Student: The target is the HTH-type transcriptional repressor NsrR from Mycobacteroides franklinii: MQLTRFTDLGLRIVMRLAVEGPNAQLHTGDLAAQLCVSYTHATKVVARLSEIGAIESARGRHGGVCITRDGLDRRVGSLARKLERGDEVIDCDGDPPCPLRQSCRLRDALHSAQEAFFTHLDQWTVAEIARPAMERK

The starting antibody Fv is: VH: QVQLKESGPGLVAPSQSLSITCTVSGFSLTDFEVHWVRQPPGKGLEWLGVIGRYGTIFYNSALMSRVSISKDNSKSQVFLKMKSLQTDDTAMYYCARLSSNSTNPEYRHGYWGQGTSVTVSS VL: QAVVTQESALTTSPGETVTLTCRSSTGAVTTRNYANWVQEKPDHLFTGLIGGTSTRTPGVPARFSGSLIGDKAALTITGAQTEDEAIYFCALDNPETTVFGGGTKLTVL

Modelled complex:
């Protein structure tokens, strides 16, 4: 299973901000450059992370974005789930419709596997993964 | 409604350990972080740490070698443990909800426990 | 490392407007600091008044308001009353720590 590019970028942005420390502010343009993505793409991911509450705009003196305590405390799997906005791995309601949608064992198995992936990531918070790098600050 | 109540030992001998339990009601520990704060006699407030709703703990760096915070979500309890107590650890100890960085305005409301007195004396 | 500074004491009269301030040693106070205002009355009775800079906890009288003024957090009591005589603490937050100010003793004469 691969994460979408959107989710991968979202996790990398959150980790980058966590490493910089609680008072660090980075502009979206600087994040885009450091992560080698377009400004437009980074802006969309930043907007989603702010909606989730993992980051916030630092208005006032310097601007930019920064990590929140909720972002540091967030379980990695929980964050990944919200960034994926996941549909099921297989679409039993698609075109053509799955004939066995109510009892589809494949759908149930794939859903369980997807959930196991995110549950495994829930072993760590953002702060726990970032901790050694946060200590260098 | 929202309530926090501390329960502790009262009197502790020097060099011993302290355990305080904060029992909460009217909210879930999966939705709100809980802070620990103390006030030595005649002095101001000292923050000890916070446990996040997902379980990450942040400590006052000056005390982190002696302080341990944990919780049991199913029992609605938050625990403070502190080792190697000295007489200057004598204080009122509080658990509190302070402002959270959530978009929900309810997370900006402040609620304090009544406090529990801890005296460190031989 | 941050030091949070409040006036040590202020005096006001019933009906007057008084403003308490809360300054950080590390820079301007912003909404990112989630300023909390807490009232202490005898005997060690703490009541949360304001959180997140300006949000009143339910049951707190409307005469209490929170704001940012210049580089400081502020608690304003519009029409002070004798029962407002208390010690007022501010707390400033960042993602990893919370720091309390030294407290302001408000006297209402």
């Amino acid at each position: 299973m691969q994460l979408t590019r959107f989710t991968d970028l979202g996790l990398r942005i959150v980790m980058r901000l966590a490493v910089e420390g609680p008072n660090a502010q980075l502009h979206t343009g600087d994040l885009a450059a450091q992560l080698c993505v377009s400004y437009t793409h980074a802006t969309k991911v930043v907007a989603r992370l702010s909606e989730i509450g993992a980051i916030e705009s630092a208005r006032g003196r310097h601007g930019g974005v920064c990590i929140t305590r909720d972002g540091l405390d967030r379980r990695v799997g929980s964050l990944a789930r919200k960034l994926e906005r996941g549909d099921e791995v297989i679409d039993c309601d698609g075109d053509p419709p799955c004939p066995l949608r109510q009892s589809c064992r494949l759908r149930d198995a794939l859903h369980s596997a997807q959930e196991a992936f995110f549950t495994h990531l829930d072993q760590w918070t953002v702060a726990e993964i970032a901790r050694p790098a946060m200590e260098r600050k | 409604q929202v309530q926090l109540k501390e329960s502790g030992p009262g009197l502790v001998a020097p060099s011993q350990s302290l355990s305080i339990t904060c029992t909460v009601s009217g909210f879930s520990l999966t939705d709100f972080e809980v802070h620990w704060v103390r006030q030595p006699p005649g002095k101001g407030l000292e923050w000890l740490g916070v446990i996040g709703r997902y379980g990450t703990i942040f400590y006052n760096s000056a005390l982190m070698s002696r302080v341990s915070i944990s919780k049991d979500n199913s029992k609605s309890q938050v625990f403070l443990k502190m080792k190697s107590l000295q007489t200057d650890d004598t204080a009122m100890y509080y658990c509190a909800r302070l402002s959270s960085n959530s978009t929900n305005p309810e997370y900006r409301h402040g609620y304090w426990g009544q406090g529990t007195s801890v005296t460190v004396s031989s | 490392q941050a030091v949070v500074t409040q006036e040590s004491a202020l005096t006001t009269s019933p009906g007057e407007t008084v403003t308490l301030t809360c300054r950080s040693s590390t820079g301007a106070v912003t909404t990112r600091n989630y300023a909390n205002w807490v009232q202490e009355k005898p005997d060690h009775l703490f009541t949360g008044l304001i959180g997140g800079t300006s949000t009143r906890t339910p049951g707190v009288p409307a005469r209490f308001s929170g704001s940012l003024i210049g580089d400081k957090a502020a608690l304003t009591i519009t029409g002070a009353q004798t029962e407002d005589e208390a010690i007022y603490f501010c707390a400033l937050d960042n993602p990893e720590t919370t720091v309390f100010g030294g407290g302001t003793k408000l006297t209402v004469l």

Tutor: All structures and outcomes here are computed predictions, untested by experiment.

Student: Numbering each chain sequentially, what do light-chain p.Thr31Asp, p.Asn94Thr and p.Glu96Thr do?

Tutor: Thr31 has no steady contact, Asn94 makes a backbone hydrogen bond to target Arg69, and Glu96 rests against target Pro22. Affinity is expected to stay about the same, so the starting design remains the template. The threonines reproduce those contacts, and Asp31 adds none.

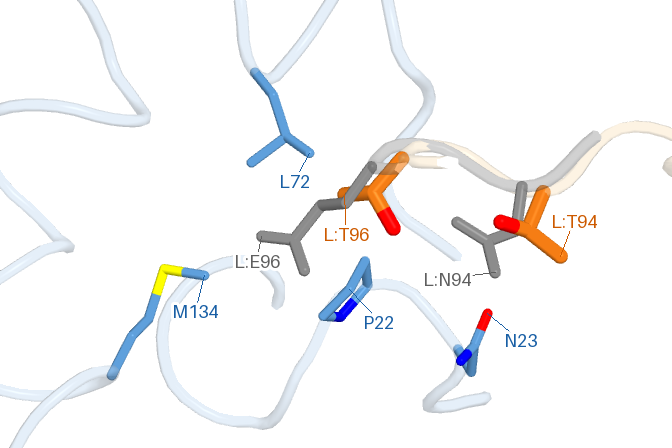
Light-chain p.Glu96Thr and p.Asn94Thr near target Pro22 and Asn23, with old side chains gray, new ones orange and target residues blue. These views use one predicted model apiece and draw its polar contacts as dashes; the text counts only contacts that most of the models share.

Student: What about heavy-chain p.Tyr54Ser, in CDR-H2?

Tutor: Tyr54 lies against target Asp73, Arg74 and Arg75, hydrogen-bonding to Arg74 and making backbone bonds with the other two. The mutation is expected to enhance affinity, and this design becomes the template. Serine leaves Arg74 but keeps the backbone bonds and adds a hydrogen bond to Asp73's backbone. A small polar side chain probably fits more comfortably.

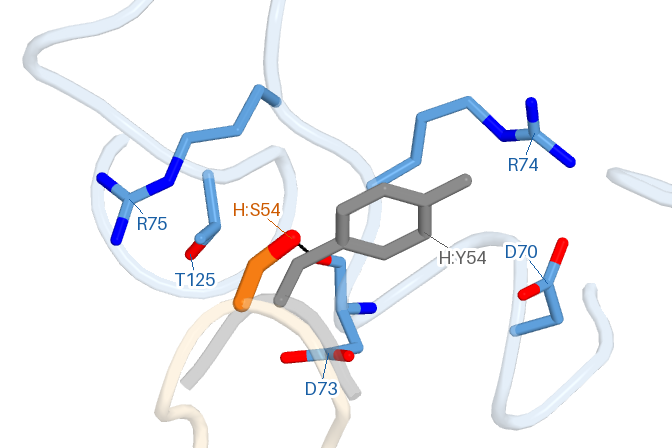
Heavy-chain p.Tyr54Ser beside target Asp73, Arg74 and Arg75.

Student: And heavy-chain p.Asn101Asp and p.His109Met with light-chain p.Asn33Glu?

Tutor: Only Asn101, in CDR-H3, steadily touches the target, hydrogen-bonding to Thr68 and Gly53's backbone. Together they are expected to reduce affinity. Asp101 trades those bonds for ones to the backbone of target Arg69 and Asp70. Negative charge near Asp70 may be costly, though no mutation is isolated.

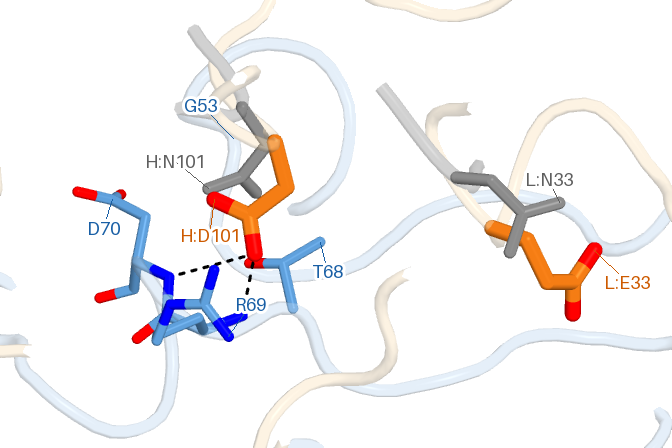
Heavy-chain p.Asn101Asp and light-chain p.Asn33Glu, with target Gly53, Thr68, Arg69 and Asp70.

Student: Suppose heavy-chain p.Ser54Tyr accompanies light-chain p.Glu96Pro?

Tutor: Ser54 holds target Asp73 and Arg75, while Glu96 touches Pro22. This pair is expected to reduce affinity sharply. Tyrosine loses serine's extra bond. Pro96 gains a backbone bond to target Arg69, but light-chain Asn94 loses its own, and heavy-chain Asn101 loses its bond to Thr68. Either mutation could contribute.

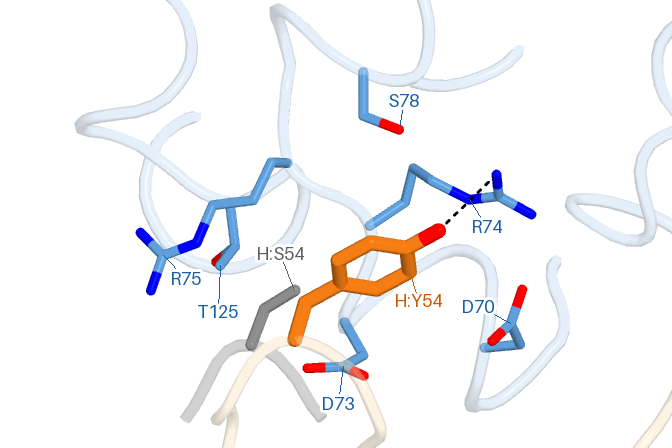
Heavy-chain p.Ser54Tyr near target Asp73, Arg74 and Arg75.

Student: How do light-chain p.Asn94Arg and p.Glu96Asp fare?

Tutor: In the template, these CDR-L3 residues meet target Arg69 and Pro22, respectively. The design is expected to enhance affinity and takes over as template. Both contacts persist, and both new residues hydrogen-bond to target Asn23, which may explain their joint benefit.

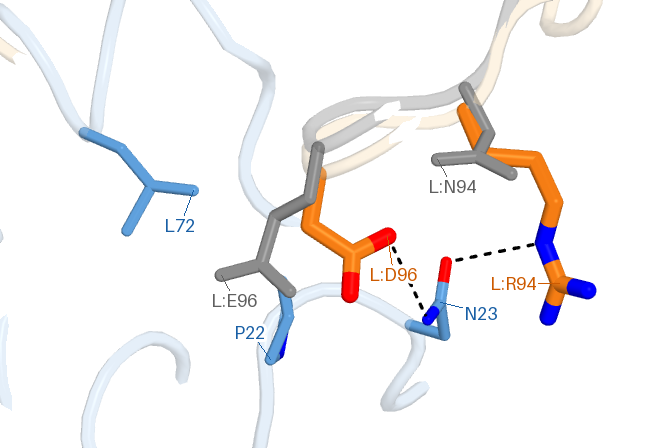
Light-chain p.Glu96Asp and p.Asn94Arg beside target Pro22 and Asn23.

Student: What does heavy-chain p.Ser54Tyr do alone?

Tutor: Ser54 still sits against target Asp73 and Arg75. Replacing it is expected to reduce affinity greatly. The ring reaches Arg74, but the extra bond to Asp73's backbone disappears, suggesting that this bond and a close fit matter more than added surface.

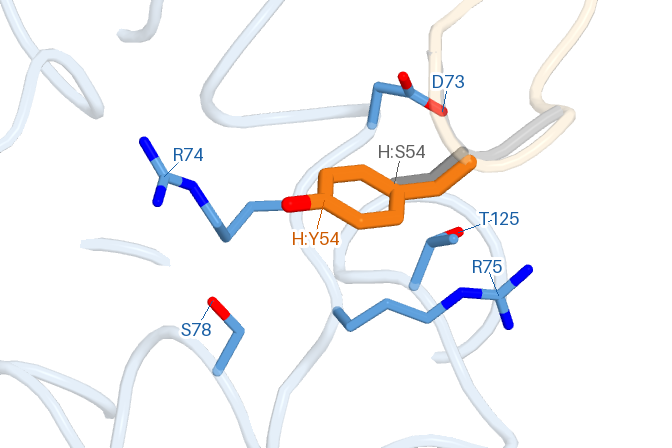
Heavy-chain p.Ser54Tyr with target Asp73, Arg74, Arg75 and Ser78.

Student: What about light-chain p.Asp93Glu and p.Asp96Phe?

Tutor: Asp93 forms a salt bridge with target Arg69, and Asp96 contacts Pro22 and Asn23. Here the mutations are expected to reduce affinity. Glu93 keeps the bridge, and Phe96 spreads across target Pro22, Ile67, Thr68, Arg69 and Leu72. However, the Asn23 bonds vanish, as does light-chain Arg94's backbone bond to Arg69. The added packing apparently fails to compensate.

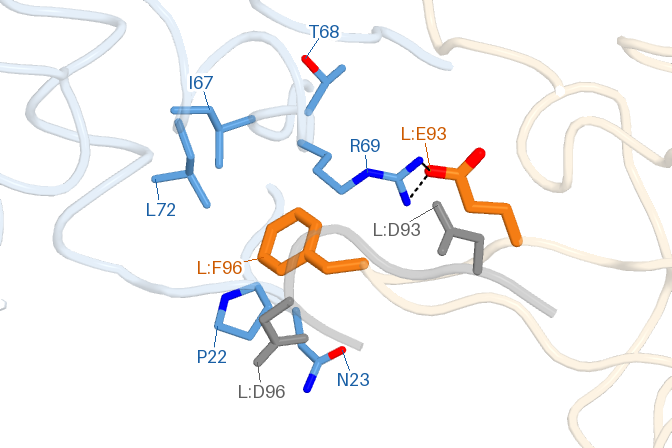
Light-chain p.Asp96Phe and p.Asp93Glu around target Pro22, Asn23, Arg69 and Leu72.

Student: And heavy-chain p.Thr56Lys with light-chain p.Arg32Asn?

Tutor: Thr56 hydrogen-bonds to target Asp73. Arg32, in CDR-L1, pairs with target Glu56's negative charge and touches Ala58. Changing both is expected to reduce affinity severely. The model cannot place this antibody reliably, perhaps because separate anchors are disturbed at once.

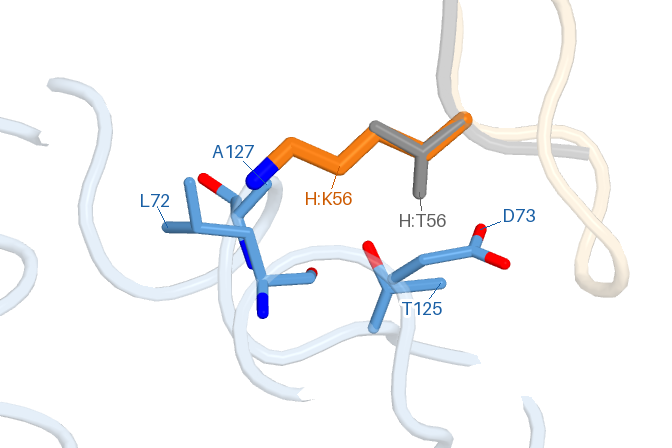
Heavy-chain p.Thr56Lys overlaid on the template's pose, near target Leu72, Asp73 and Thr125.

Student: How about heavy-chain p.Ser54His and p.Asn101His?

Tutor: Ser54 bonds to target Asp73 and Arg75, and Asn101 leans on Thr68. The histidines are expected to reduce affinity. His101 gains hydrogen bonds to target Glu56 and Gly53's backbone, but His54 lacks serine's extra bond. That loss may dominate, though their effects are not separated.

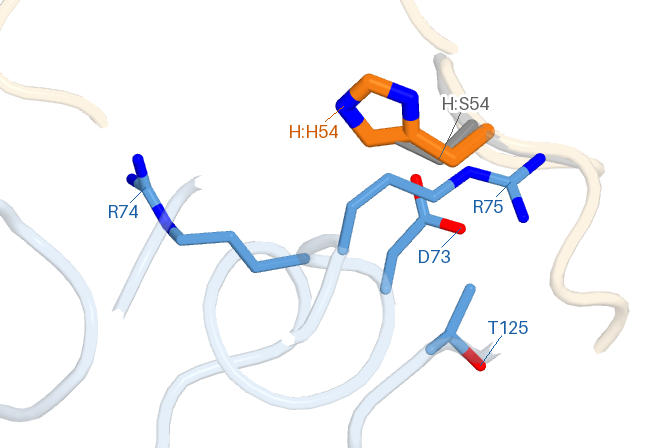
Heavy-chain p.Ser54His beside target Asp73, Arg74 and Arg75.

Student: And heavy-chain p.Ser54Ile?

Tutor: This removes the hydroxyl beside target Asp73 and Arg75, and is expected to reduce affinity substantially. No dependable binding orientation emerges. Branched, nonpolar isoleucine probably crowds the site, and its side chain cannot hydrogen-bond.

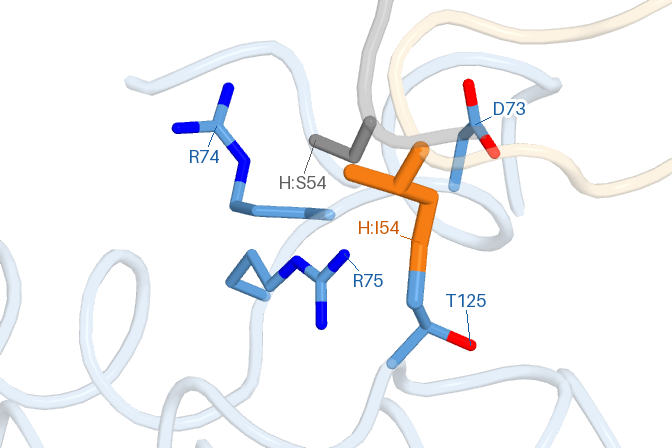
Heavy-chain p.Ser54Ile near target Asp73, Arg75 and Thr125.

Student: What happens with heavy-chain p.Gly52Tyr?

Tutor: Gly52 only grazes target Asp73. Tyrosine is expected to reduce affinity by a wide margin, and the complex's arrangement becomes uncertain. Glycine likely supplies the room or backbone shape that CDR-H2 needs.

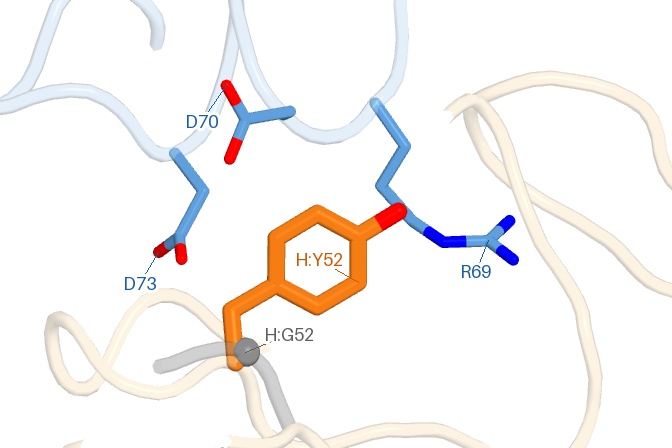
Heavy-chain p.Gly52Tyr overlaid on the template's pose, with target Arg69, Asp70 and Asp73.

Student: And light-chain p.Arg94Val?

Tutor: Arg94 hydrogen-bonds to target Asn23 and has a backbone bond with Arg69. Valine is expected to reduce affinity. It makes no lasting contact, although light-chain Pro95 now touches Asn23. A polar side chain seems preferable here.

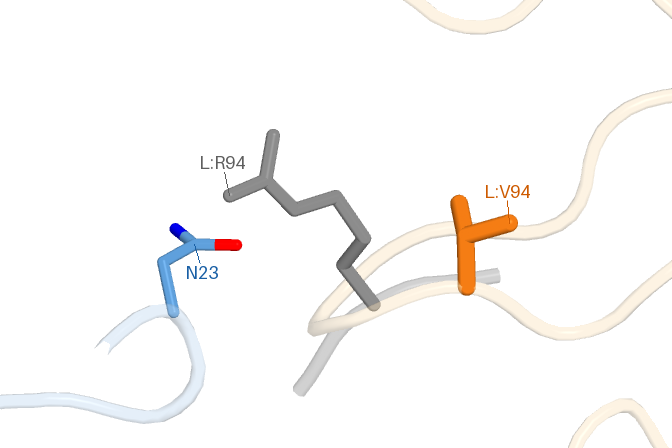
Light-chain p.Arg94Val beside target Asn23.

Student: What of heavy-chain p.Arg53Met and p.Thr56Ala with light-chain p.Asp96Phe?

Tutor: Arg53 forms a salt bridge with target Asp70, despite the like charge of nearby Arg74. Thr56 bonds to target Asp73, and Asp96 to Asn23. The combination is expected to reduce affinity drastically. With no trustworthy complex to inspect, losing these polar groups is a plausible collective cause.

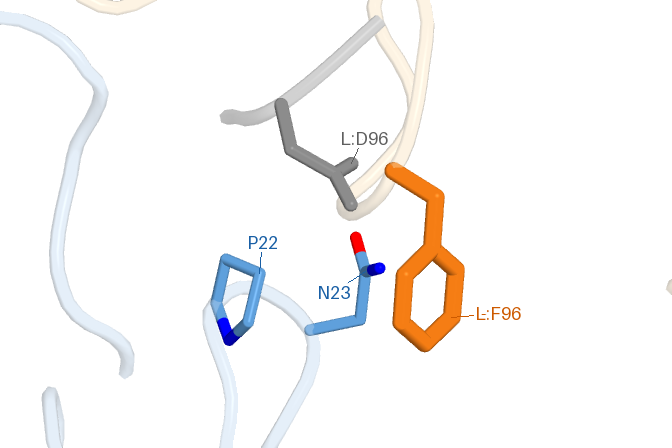
Light-chain p.Asp96Phe overlaid on the template's pose, near target Pro22 and Asn23.

Student: And heavy-chain p.Ser54Gly with light-chain p.Arg32Ala and p.Pro95Ser?

Tutor: Ser54 engages target Asp73 and Arg75, Arg32 meets Glu56 and Ala58, and Pro95 contacts Pro22 and Arg69. These mutations are expected to reduce affinity heavily. Ser95 preserves proline's contacts, but Gly54 keeps only backbone bonds and Ala32 hardly reaches Glu56. Light-chain Tyr34 also loses packing on Glu56, and Arg94 its bond to Arg69. The losses probably add up.

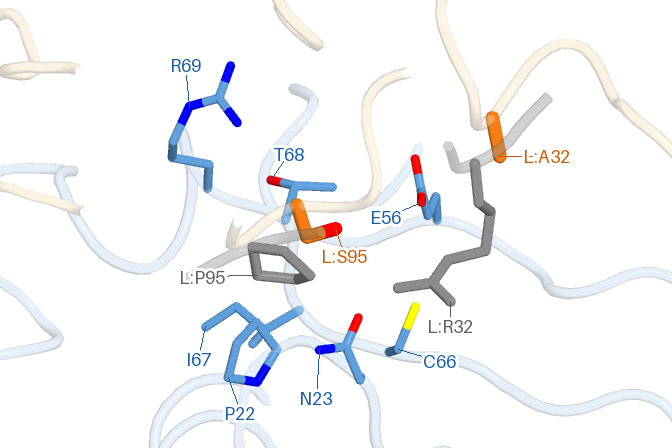
Light-chain p.Pro95Ser and p.Arg32Ala, with target Pro22, Glu56 and Arg69.

Student: What about heavy-chain p.Tyr107Ser with light-chain p.Asn33Glu and p.Thr98Ser?

Tutor: Thr98 just brushes target Arg69, and the others have no steady contact. This design is expected to enhance affinity and becomes the template. None of the new residues steadily touches the target. Light-chain Pro95 gains packing on Arg69, while Tyr34 loses packing on Glu56. The contacts do not clearly explain the gain.

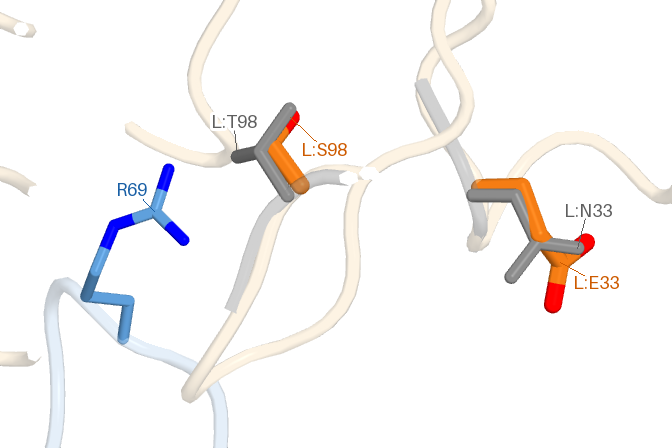
Light-chain p.Thr98Ser and p.Asn33Glu, with target Arg69.

Student: Which design is best overall?

Tutor: That last one, which has a confidently modelled interface and is expected to enhance affinity greatly over the start. It carries heavy-chain p.Tyr54Ser and p.Tyr107Ser, and light-chain p.Asn33Glu, p.Asn94Arg, p.Glu96Asp and p.Thr98Ser.

Its sequence is: VH: QVQLKESGPGLVAPSQSLSITCTVSGFSLTDFEVHWVRQPPGKGLEWLGVIGRSGTIFYNSALMSRVSISKDNSKSQVFLKMKSLQTDDTAMYYCARLSSNSTNPESRHGYWGQGTSVTVSS VL: QAVVTQESALTTSPGETVTLTCRSSTGAVTTREYANWVQEKPDHLFTGLIGGTSTRTPGVPARFSGSLIGDKAALTITGAQTEDEAIYFCALDRPDTSVFGGGTKLTVL

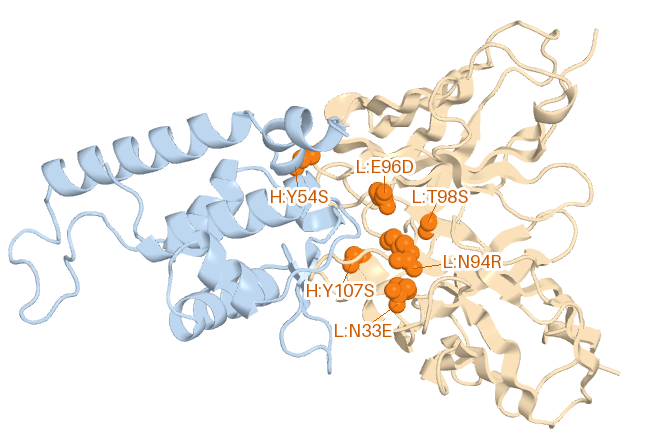
The final complex, with the target pale blue, the antibody pale orange and mutated side chains as orange spheres.

Student: So what does this target want from a binder?

Tutor: The predictions favor surrounding target Arg69 with acids, heavy-chain Glu33 and light-chain Asp93, and with nonpolar packing from heavy-chain Val50 and Phe58 and light-chain Pro95. Along target Asp70 to Arg75, they favor a compact heavy-chain loop: tiny Gly52, positive Arg53 for Asp70, and small hydroxyl-bearing Ser54 and Thr56 for Asp73.

Heavy-chain Asn101 beside target Thr68 and light-chain Arg32 and Tyr34 beside Glu56 seem worth keeping, though none is changed alone. Polar residues are favored at light-chain 94 and 96, although their Asn23 bonds are absent from the final model. The clearest things to avoid are bulk at heavy-chain 52 or 54 and trading polar interface contacts for hydrophobic surface.